Substitutions in a minibinder against a viral tail protein

The target is a tail protein from a viral metagenome, possibly just one domain of it.

Target sequence: MIKIKGDTPNEKFKHIEIILNRMSRKLHKTIIGVMPPVPIMFAVNEIPESGEIFSFLTPARGMITDICLLIGEFTDKELVSFEAMVKGPTGGMHTTFATRKNLTISKIDLSVGPGDLLSLKTTSPEKIKGIWLSFLYQMGIEKAEQKKYLIEEFNQIVEEEANALQSPEE

Starting binder: SEVEVEDLGDVLILRKKVKVKDDDGDVELTVEFVFRIDDGRPTQLDATITADLANGDRLVASRRFRADDEDEEQ

Backbone model:
Amino acid sequence: MIKIKGDTPNEKFKHIEIILNRMSRKLHKTIIGVMPPVPIMFAVNEIPESGEIFSFLTPARGMITDICLLIGEFTDKELVSFEAMVKGPTGGMHTTFATRKNLTISKIDLSVGPGDLLSLKTTSPEKIKGIWLSFLYQMGIEKAEQKKYLIEEFNQIVEEEANALQSPEE
Amino acid sequence: SEVEVEDLGDVLILRKKVKVKDDDGDVELTVEFVFRIDDGRPTQLDATITADLANGDRLVASRRFRADDEDEEQ
Repeated sequence: MIKIKGDTPNEKFKHIEIILNRMSRKLHKTIIGVMPPVPIMFAVNEIPESGEIFSFLTPARGMITDICLLIGEFTDKELVSFEAMVKGPTGGMHTTFATRKNLTISKIDLSVGPGDLLSLKTTSPEKIKGIWLSFLYQMGIEKAEQKKYLIEEFNQIVEEEANALQSPEE
Repeated sequence: SEVEVEDLGDVLILRKKVKVKDDDGDVELTVEFVFRIDDGRPTQLDATITADLANGDRLVASRRFRADDEDEEQ
């Protein structure tokens, strides 16, 4: 592994900058998703005329990343549209998706916070009967747990870089 | 050495010193990561490395990252 390289201070600075970028990228990639996502599951036999399929009050800060949707029966297998919506103290967000398939997996990437209401509705409730759904809820780590994780990853990354800078010729 | 931790609530400072070899002797690297934490998530990282060379010179490199920034360089 390469020691600090360069004959001049500017060349050594460039090598140190490369080391810094390498460590920073490792930690940036490691921050994402420190808790496993939690699947939340619903089954609905009949969709009301309003089109509202479910509502879910989110207890913590996090992200709704994916929804998996199994439609029991389609009338004529026409295209059916859905809207996932978040309303609450932190503001509103929404996304839409559509399908002709009984089984659909869609990425919805909605930010949520404590006390927000996540809802799913369709514009065509008469076209479908029966829905099973699950979605992935990636909750944020509590401040104390997040900080512990960052300290551990930081130490590991710095130790790996220090070991990589030592000569293997020994 | 151990990680030095300064927890200011919504700012977390991590610092660690390591020694590495250089052509002119041992170099002490000080790595410092400063996180801004918003709503339990790190949203910004200020990363600094300081190299104290055997001859007494000091080299400093630093960079700022945001949570959604790409890592590509200019």

Nothing here is tested in an assay; a model predicts every structure and every effect on binding.

If we swap in Arg15Ala and Asp39Glu, does the binder hold onto the target any differently?

Prediction: Not really, so the starting binder remains the best design so far. Strand position 15 only grazes the target's Phe154 as either arginine or alanine. In a loop, the longer Glu39 just reaches the target's Lys143, where aspartate had no steady partner.

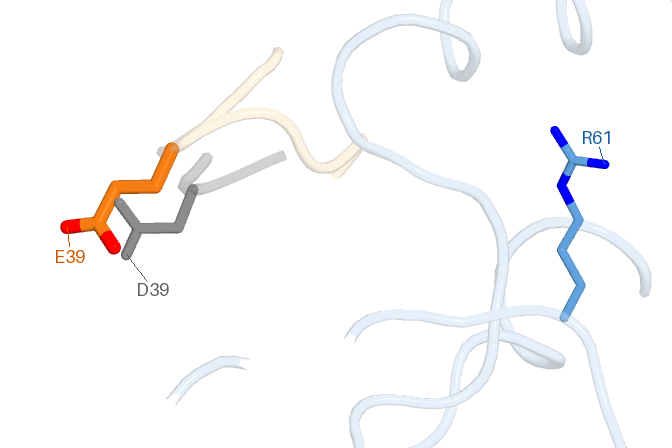
Asp39Glu near the target's Arg61, with the old side chain in gray, the new one in orange and the target in blue. The close-ups each come from a single predicted structure, whose polar contacts are dashed; the text counts only contacts that most of the models share.

Suppose someone swaps in Lys21Gln and Asp71Gln. Is that an upgrade for binding?

Prediction: No, more of a wash. On the binder's second strand, Gln21 rests against the target's Lys3, which lysine only brushed. Loop position 71 gives up faint contact with the target's Arg25 and His28. Neither charge appears essential.

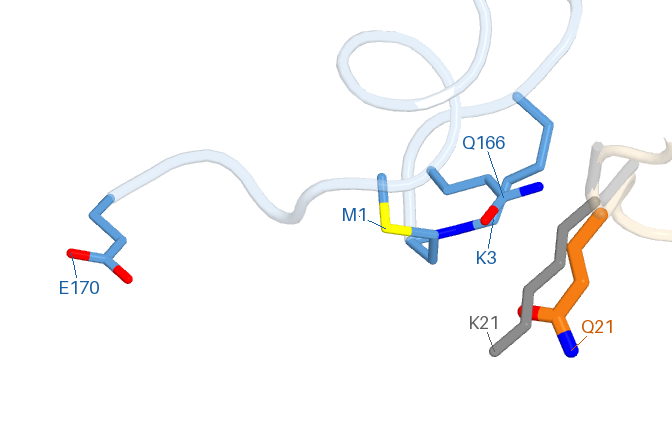
Lys21Gln with the target's Met1, Lys3, Gln166 and Glu170.

Could Leu14Trp and Leu45Ile weaken the interaction with the target?

Prediction: Yes, they likely weaken it greatly, and no reliable bound structure emerges. The binder's Leu14, on the second strand, sits against the target's hydrophobic Ile151 and Phe154, while Leu45 has no steady contact. Tryptophan may be too bulky for that spot, though the paired substitutions cannot be separated.

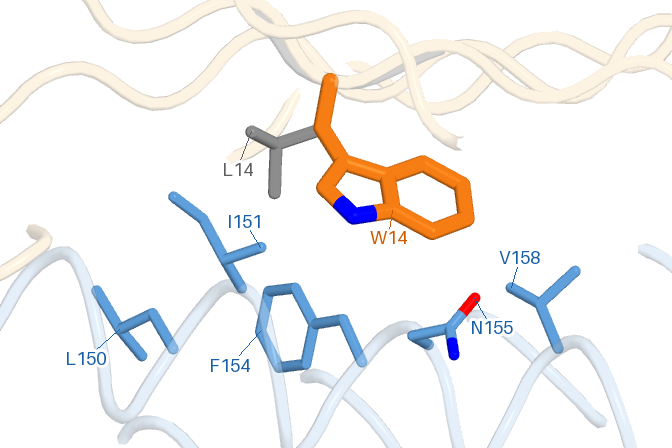
Leu14Trp with the target's Leu150, Ile151, Phe154, Asn155 and Val158.

Would one anticipate the Asp38Tyr and Arg66Ser mutant to bind less well than the best design so far?

Prediction: No, comparable binding is anticipated. Neither residue at strand position 38 engages the target. The binder's loop residue Arg66 makes a backbone hydrogen bond to the target's His28, which fades to a light touch with serine, apparently at little cost.

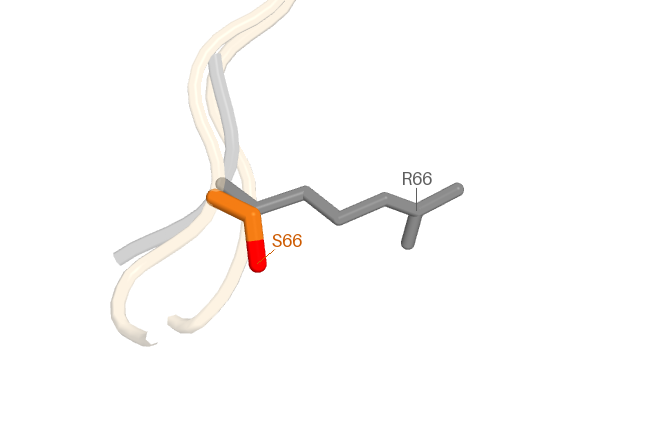
Arg66Ser, with no target residue near enough to be drawn.

Does the binder's hold change if we swap in Leu53Pro?

Prediction: Not really. The binder's Leu53, on the fourth strand, only skims the target's Lys12, and proline loses that touch. Elsewhere, the binder's Phe65 meets the target's Arg25 and its Asp71 forms a salt bridge with the target's Lys29, with no net benefit.

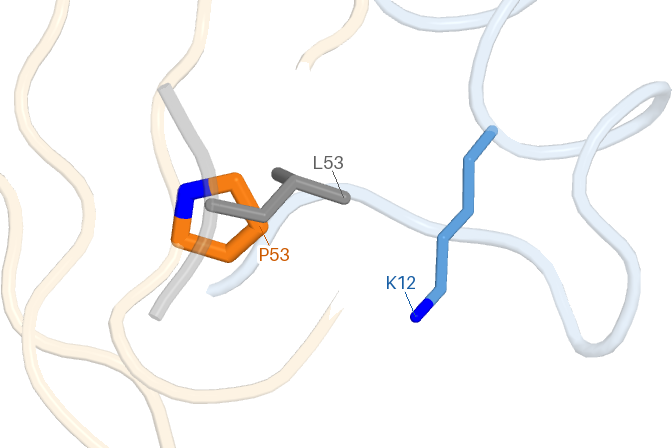
Leu53Pro with the target's Lys12.

Suppose Asp71Glu goes in alone. Is that an upgrade?

Prediction: No, it is about even. Aspartate in this binder loop lightly touches the target's Arg25 and His28, and glutamate brushes only His28. The extra length keeps the charge but finds no firm partner.

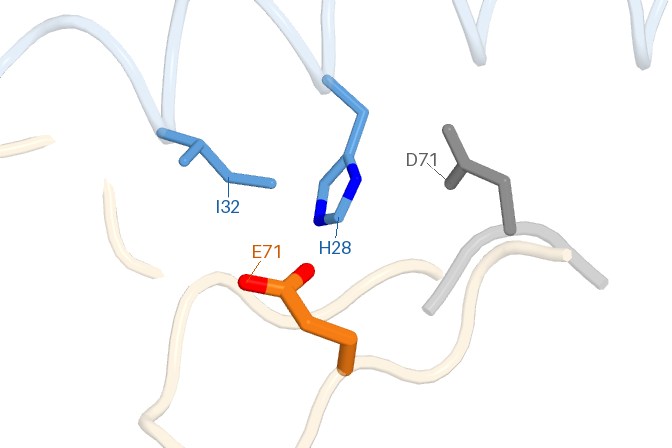
Asp71Glu with the target's His28 and Ile32, the old binder overlaid on the new pose.

Could Val31Gly together with Asp71Glu weaken the interaction?

Prediction: Yes, severely, and the model cannot place the binder with confidence. Asp71Glu alone was neutral, which points to Val31Gly. On the binder's third strand, Val31 nestles against the target's Met23, Phe154 and Val158. Glycine removes that hydrophobic side chain and may also loosen the strand.

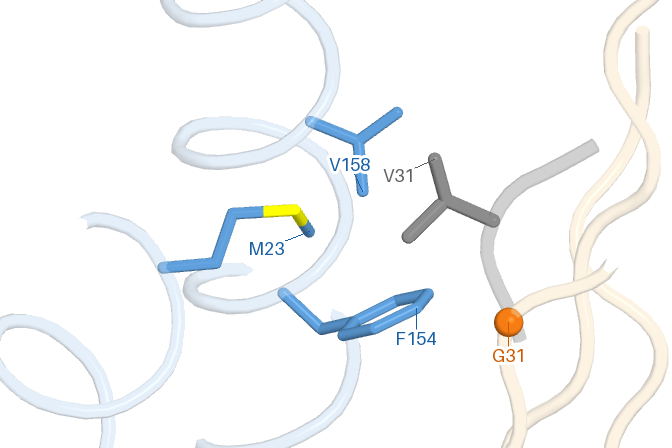
Val31Gly with the target's Met23, Phe154 and Val158.

Would one anticipate weaker binding from the Ala67Leu mutant?

Prediction: No, similar binding is expected. Alanine in this binder loop hardly reaches the target's His28, whereas leucine lies against both His28 and Ile31. The binder's Gly40 also gains a backbone hydrogen bond to the target's Gln146. More contact does not always make a better design.

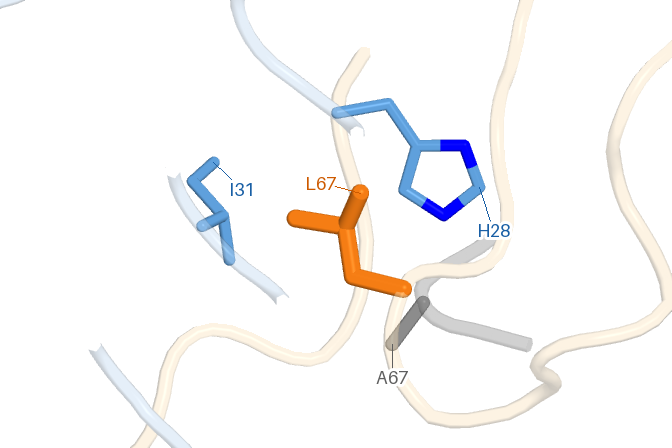
Ala67Leu with the target's His28 and Ile31.

If we swap in Pro42Gln, does the binder hold on any differently?

Prediction: Yes, it holds on better, and this mutant becomes the best design so far. Proline on the fourth strand leans on the target's Ile31, Gln146 and Leu150, while glutamine only grazes His28, Ile31 and Gln146, so local contacts do not explain the gain.

Elsewhere, the binder's Asp10 gains a salt bridge to the target's Lys143, and its Lys21 pairs backbone to backbone with the target's Ile4, though some hydrophobic contact is lost. Removing a rigid proline may let the sheet settle differently.

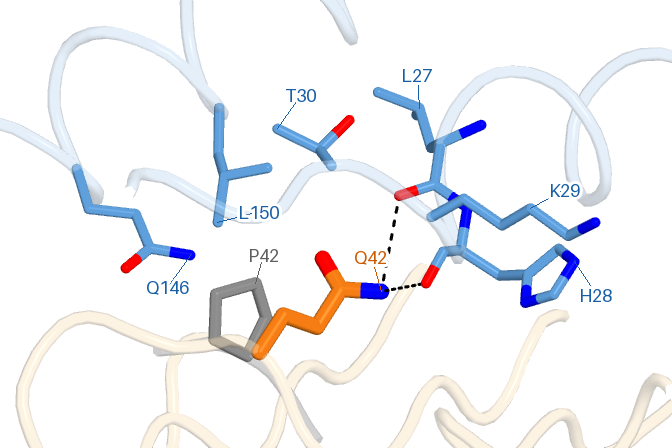
Pro42Gln with the target's Leu27, His28, Lys29, Thr30, Gln146 and Leu150, the old binder overlaid on the new pose.

Suppose someone adds Asp23Ile and Leu45Glu. Is that an upgrade?

Prediction: No, a wash, and neither is kept. Loop position 23 trades a salt bridge with the target's Lys3, and an unfavorable closeness to its Asp7, for contact with its Met1. Strand position 45, which now touches the target's Ser24, hydrogen bonds to it as glutamate. The backbone pairing with the target's Ile4 disappears, so gains and losses may cancel.

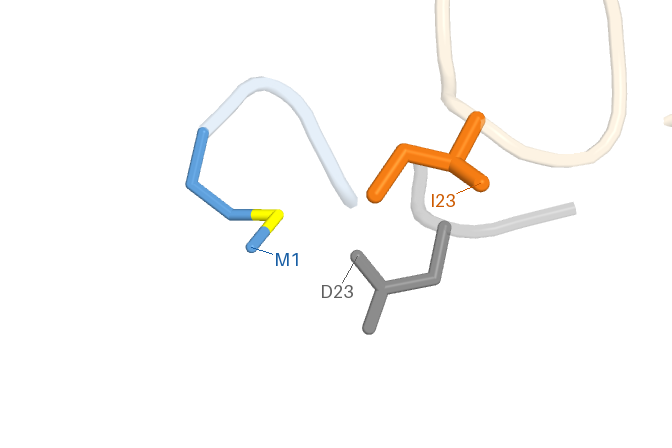
Asp23Ile with the target's Met1, the old binder overlaid on the new pose.

Could Gln44Val and Ala54Ser weaken the interaction?

Prediction: Unlikely; they should strengthen it, and both join Gln42 in the best design so far. On the fourth strand, Gln44 had no steady partner, but valine sits against the target's Leu27 and His28 and makes a backbone hydrogen bond to His28. Loop position 54 stays clear of the target either way. Valine, hydrophobic and well suited to strands, is the likelier contributor, although it is not tested alone.

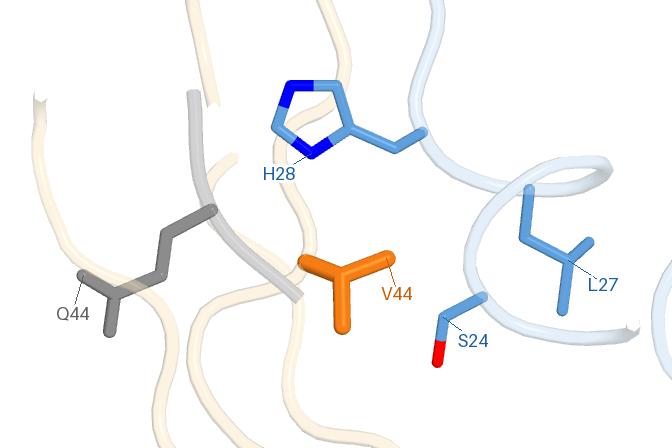
Gln44Val with the target's Ser24, Leu27 and His28, the old binder overlaid on the new pose.

Would one anticipate the Gln42Asn and Ala51Ser mutant to bind less well?

Prediction: No, comparable binding is anticipated, and the design stays as it is. The binder's Gln42 now hydrogen bonds to the backbone of the target's Leu27 and pairs its own backbone with Lys29. Asparagine keeps the pairing, extends it to the target's Thr30, and bonds to Gln146 instead of Leu27. Either amide seems to suit this site. Strand position 51 only skims the target's Ile4 and Ile16, before and after.

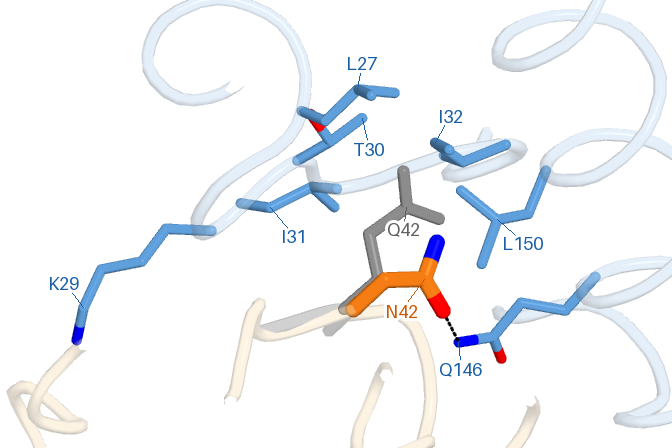
Gln42Asn with the target's Leu27, Lys29, Thr30, Gln146 and Leu150.

If we swap in Leu59Phe and Ala61Val, does the hold change?

Prediction: Not really, so the pair is set aside. Both lie on the binder's fifth strand. Valine keeps alanine's contacts with the target's Phe13, Ile16 and Glu17 and adds Leu20. Phenylalanine leaves leucine's place against the target's Lys12 and Ile16 for Pro9, which could offset any benefit.

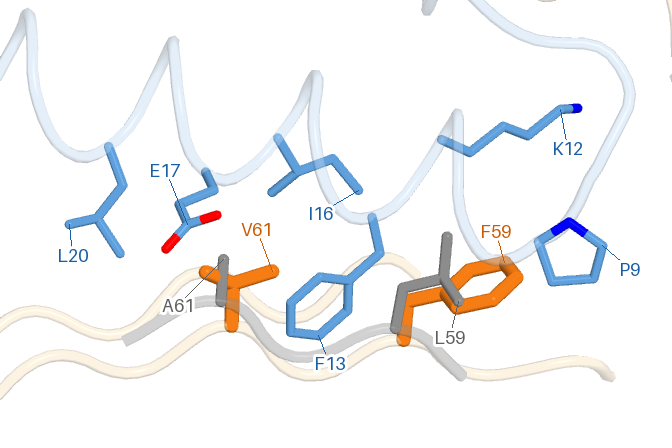
Leu59Phe and Ala61Val with the target's Pro9, Lys12, Phe13, Ile16, Glu17 and Leu20.

Suppose Ala61Val comes with Lys19Glu. Is that an upgrade?

Prediction: Yes, an upgrade, and both enter the best design so far. Val61 again extends the hydrophobic contact to the target's Leu20, this time with the binder's Leu59 intact. Glu19, on the second strand, loses lysine's faint touch on the target's Gln166, while nearby Lys21 meets the target's Ile2 and regains its backbone pairing with Ile4. Either substitution, or the combination, could be responsible.

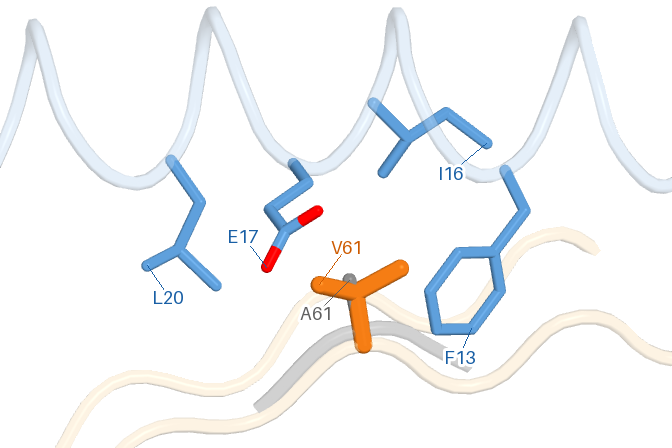
Ala61Val with the target's Phe13, Ile16, Glu17 and Leu20.

Could Ala47Val weaken the interaction?

Prediction: Yes, it likely weakens it a great deal. Both side chains at this fourth-strand position rest on the target's Leu20. Farther away, the binder's Lys21 loses its hold on the target's Ile2, Ile4 and Gln166, while other contacts form. A branched side chain may fit poorly here and shift the sheet, though the local contacts do not show why.

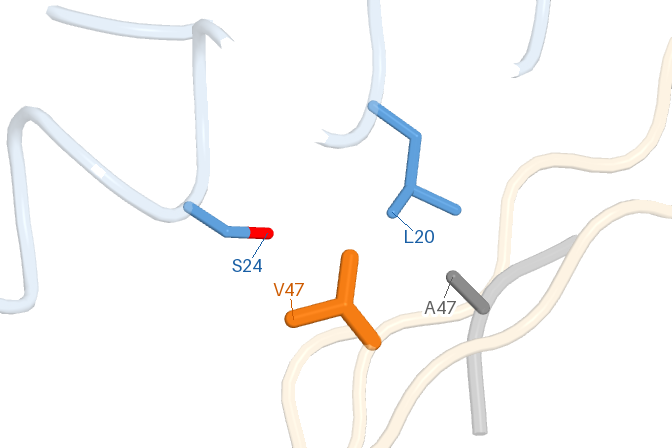
Ala47Val with the target's Leu20 and Ser24.

Would one anticipate the Leu14Asp and Arg41Asn mutant to bind less well?

Prediction: Yes, far weaker binding is anticipated, with no trustworthy complex. The binder's Leu14 lies against the target's Leu150, Ile151 and Phe154, where burying a charge would be costly. Its Arg41, on the fourth strand, makes a backbone hydrogen bond to the target's Gln146. As with tryptophan, position 14 is the likely cause but is not isolated.

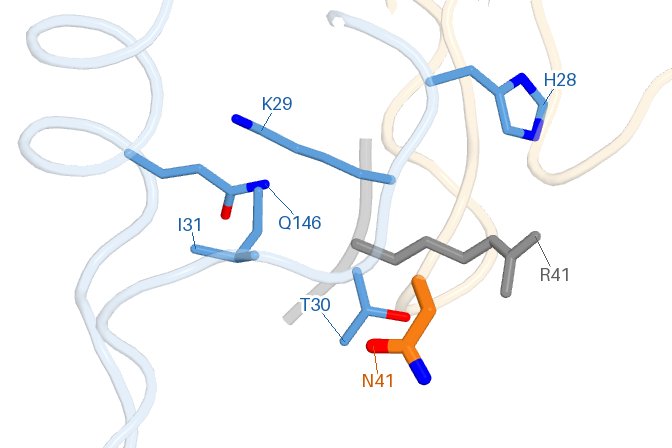
Arg41Asn with the target's His28, Lys29, Thr30, Ile31 and Gln146, the mutant overlaid on the earlier design's pose.

If we swap in Val44Thr and Ala47Lys, does the binder hold on any differently?

Prediction: Yes, its hold weakens. Threonine, shaped like valine but polar, loses the contacts with the target's Leu27 and His28. Lys47 still touches the target's Leu20 and adds a hydrogen bond to Ser24. Either could be at fault. The drop is smaller than with Ala47Val, so size alone is unlikely to explain position 47; lysine's flexibility may help.

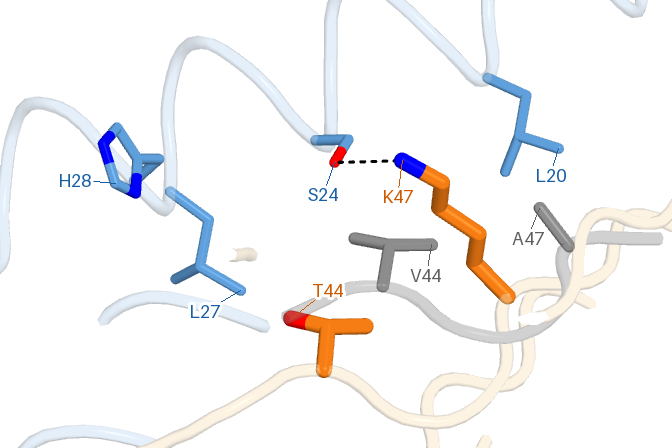
Val44Thr and Ala47Lys with the target's Leu20, Ser24, Leu27 and His28.

Suppose someone swaps in Leu12Ile. Is that an upgrade?

Prediction: No, more of a wash, and leucine stays. Both isomers lie against the target's Lys147 from the binder's second strand. The binder's Glu70 loses contact with the target's His28, with little apparent effect.

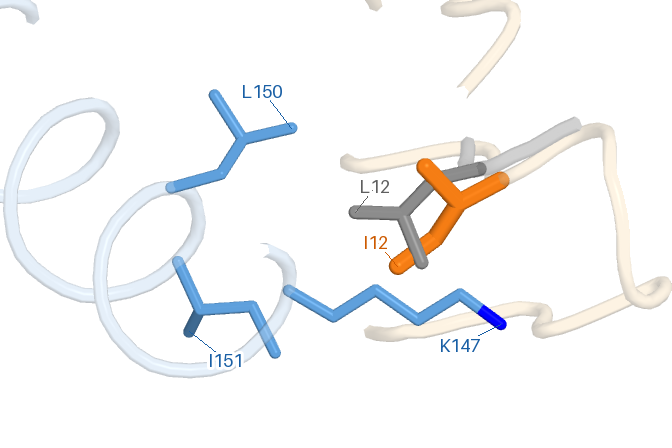
Leu12Ile with the target's Lys147, Leu150 and Ile151.

The best design overall carries Lys19Glu, Pro42Gln, Gln44Val, Ala54Ser and Ala61Val. It is predicted to bind far better than the starting binder, with a confidently modelled interface.

Final binder: SEVEVEDLGDVLILRKKVEVKDDDGDVELTVEFVFRIDDGRQTVLDATITADLSNGDRLVVSRRFRADDEDEEQ

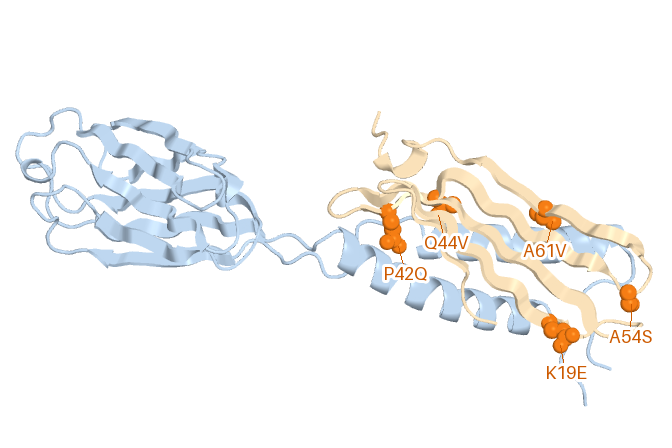
The final complex, with the target in pale blue, the binder in pale orange and the side chains that differ from the start as orange spheres.

The predictions favor a binder sheet that lays hydrophobic side chains across the target's helices. The binder's Leu14 and Val31 cover the patch around the target's Phe154, helped by Phe33 and Phe35, which are never varied. Its Ala47, Ile49 and Val61 meet the target's Leu20, and its Val44 covers Leu27 and His28.

At the edges, the predictions favor glutamine or asparagine at binder position 42, paired with the backbone of the target's Lys29. The final model also pairs the binder's Lys21 backbone with the target's Ile4, and sets acidic binder residues against the target's Lys12, Lys143 and Lys147.

The predictions argue against proline at binder position 42, glycine at 31 and valine at 47. Less certainly, because these come in pairs, they argue against a bulky or charged residue at 14, and against threonine at 44 together with lysine at 47. The substitutions tried at peripheral positions such as 15, 38, 39, 53, 66 and 71 make little predicted difference.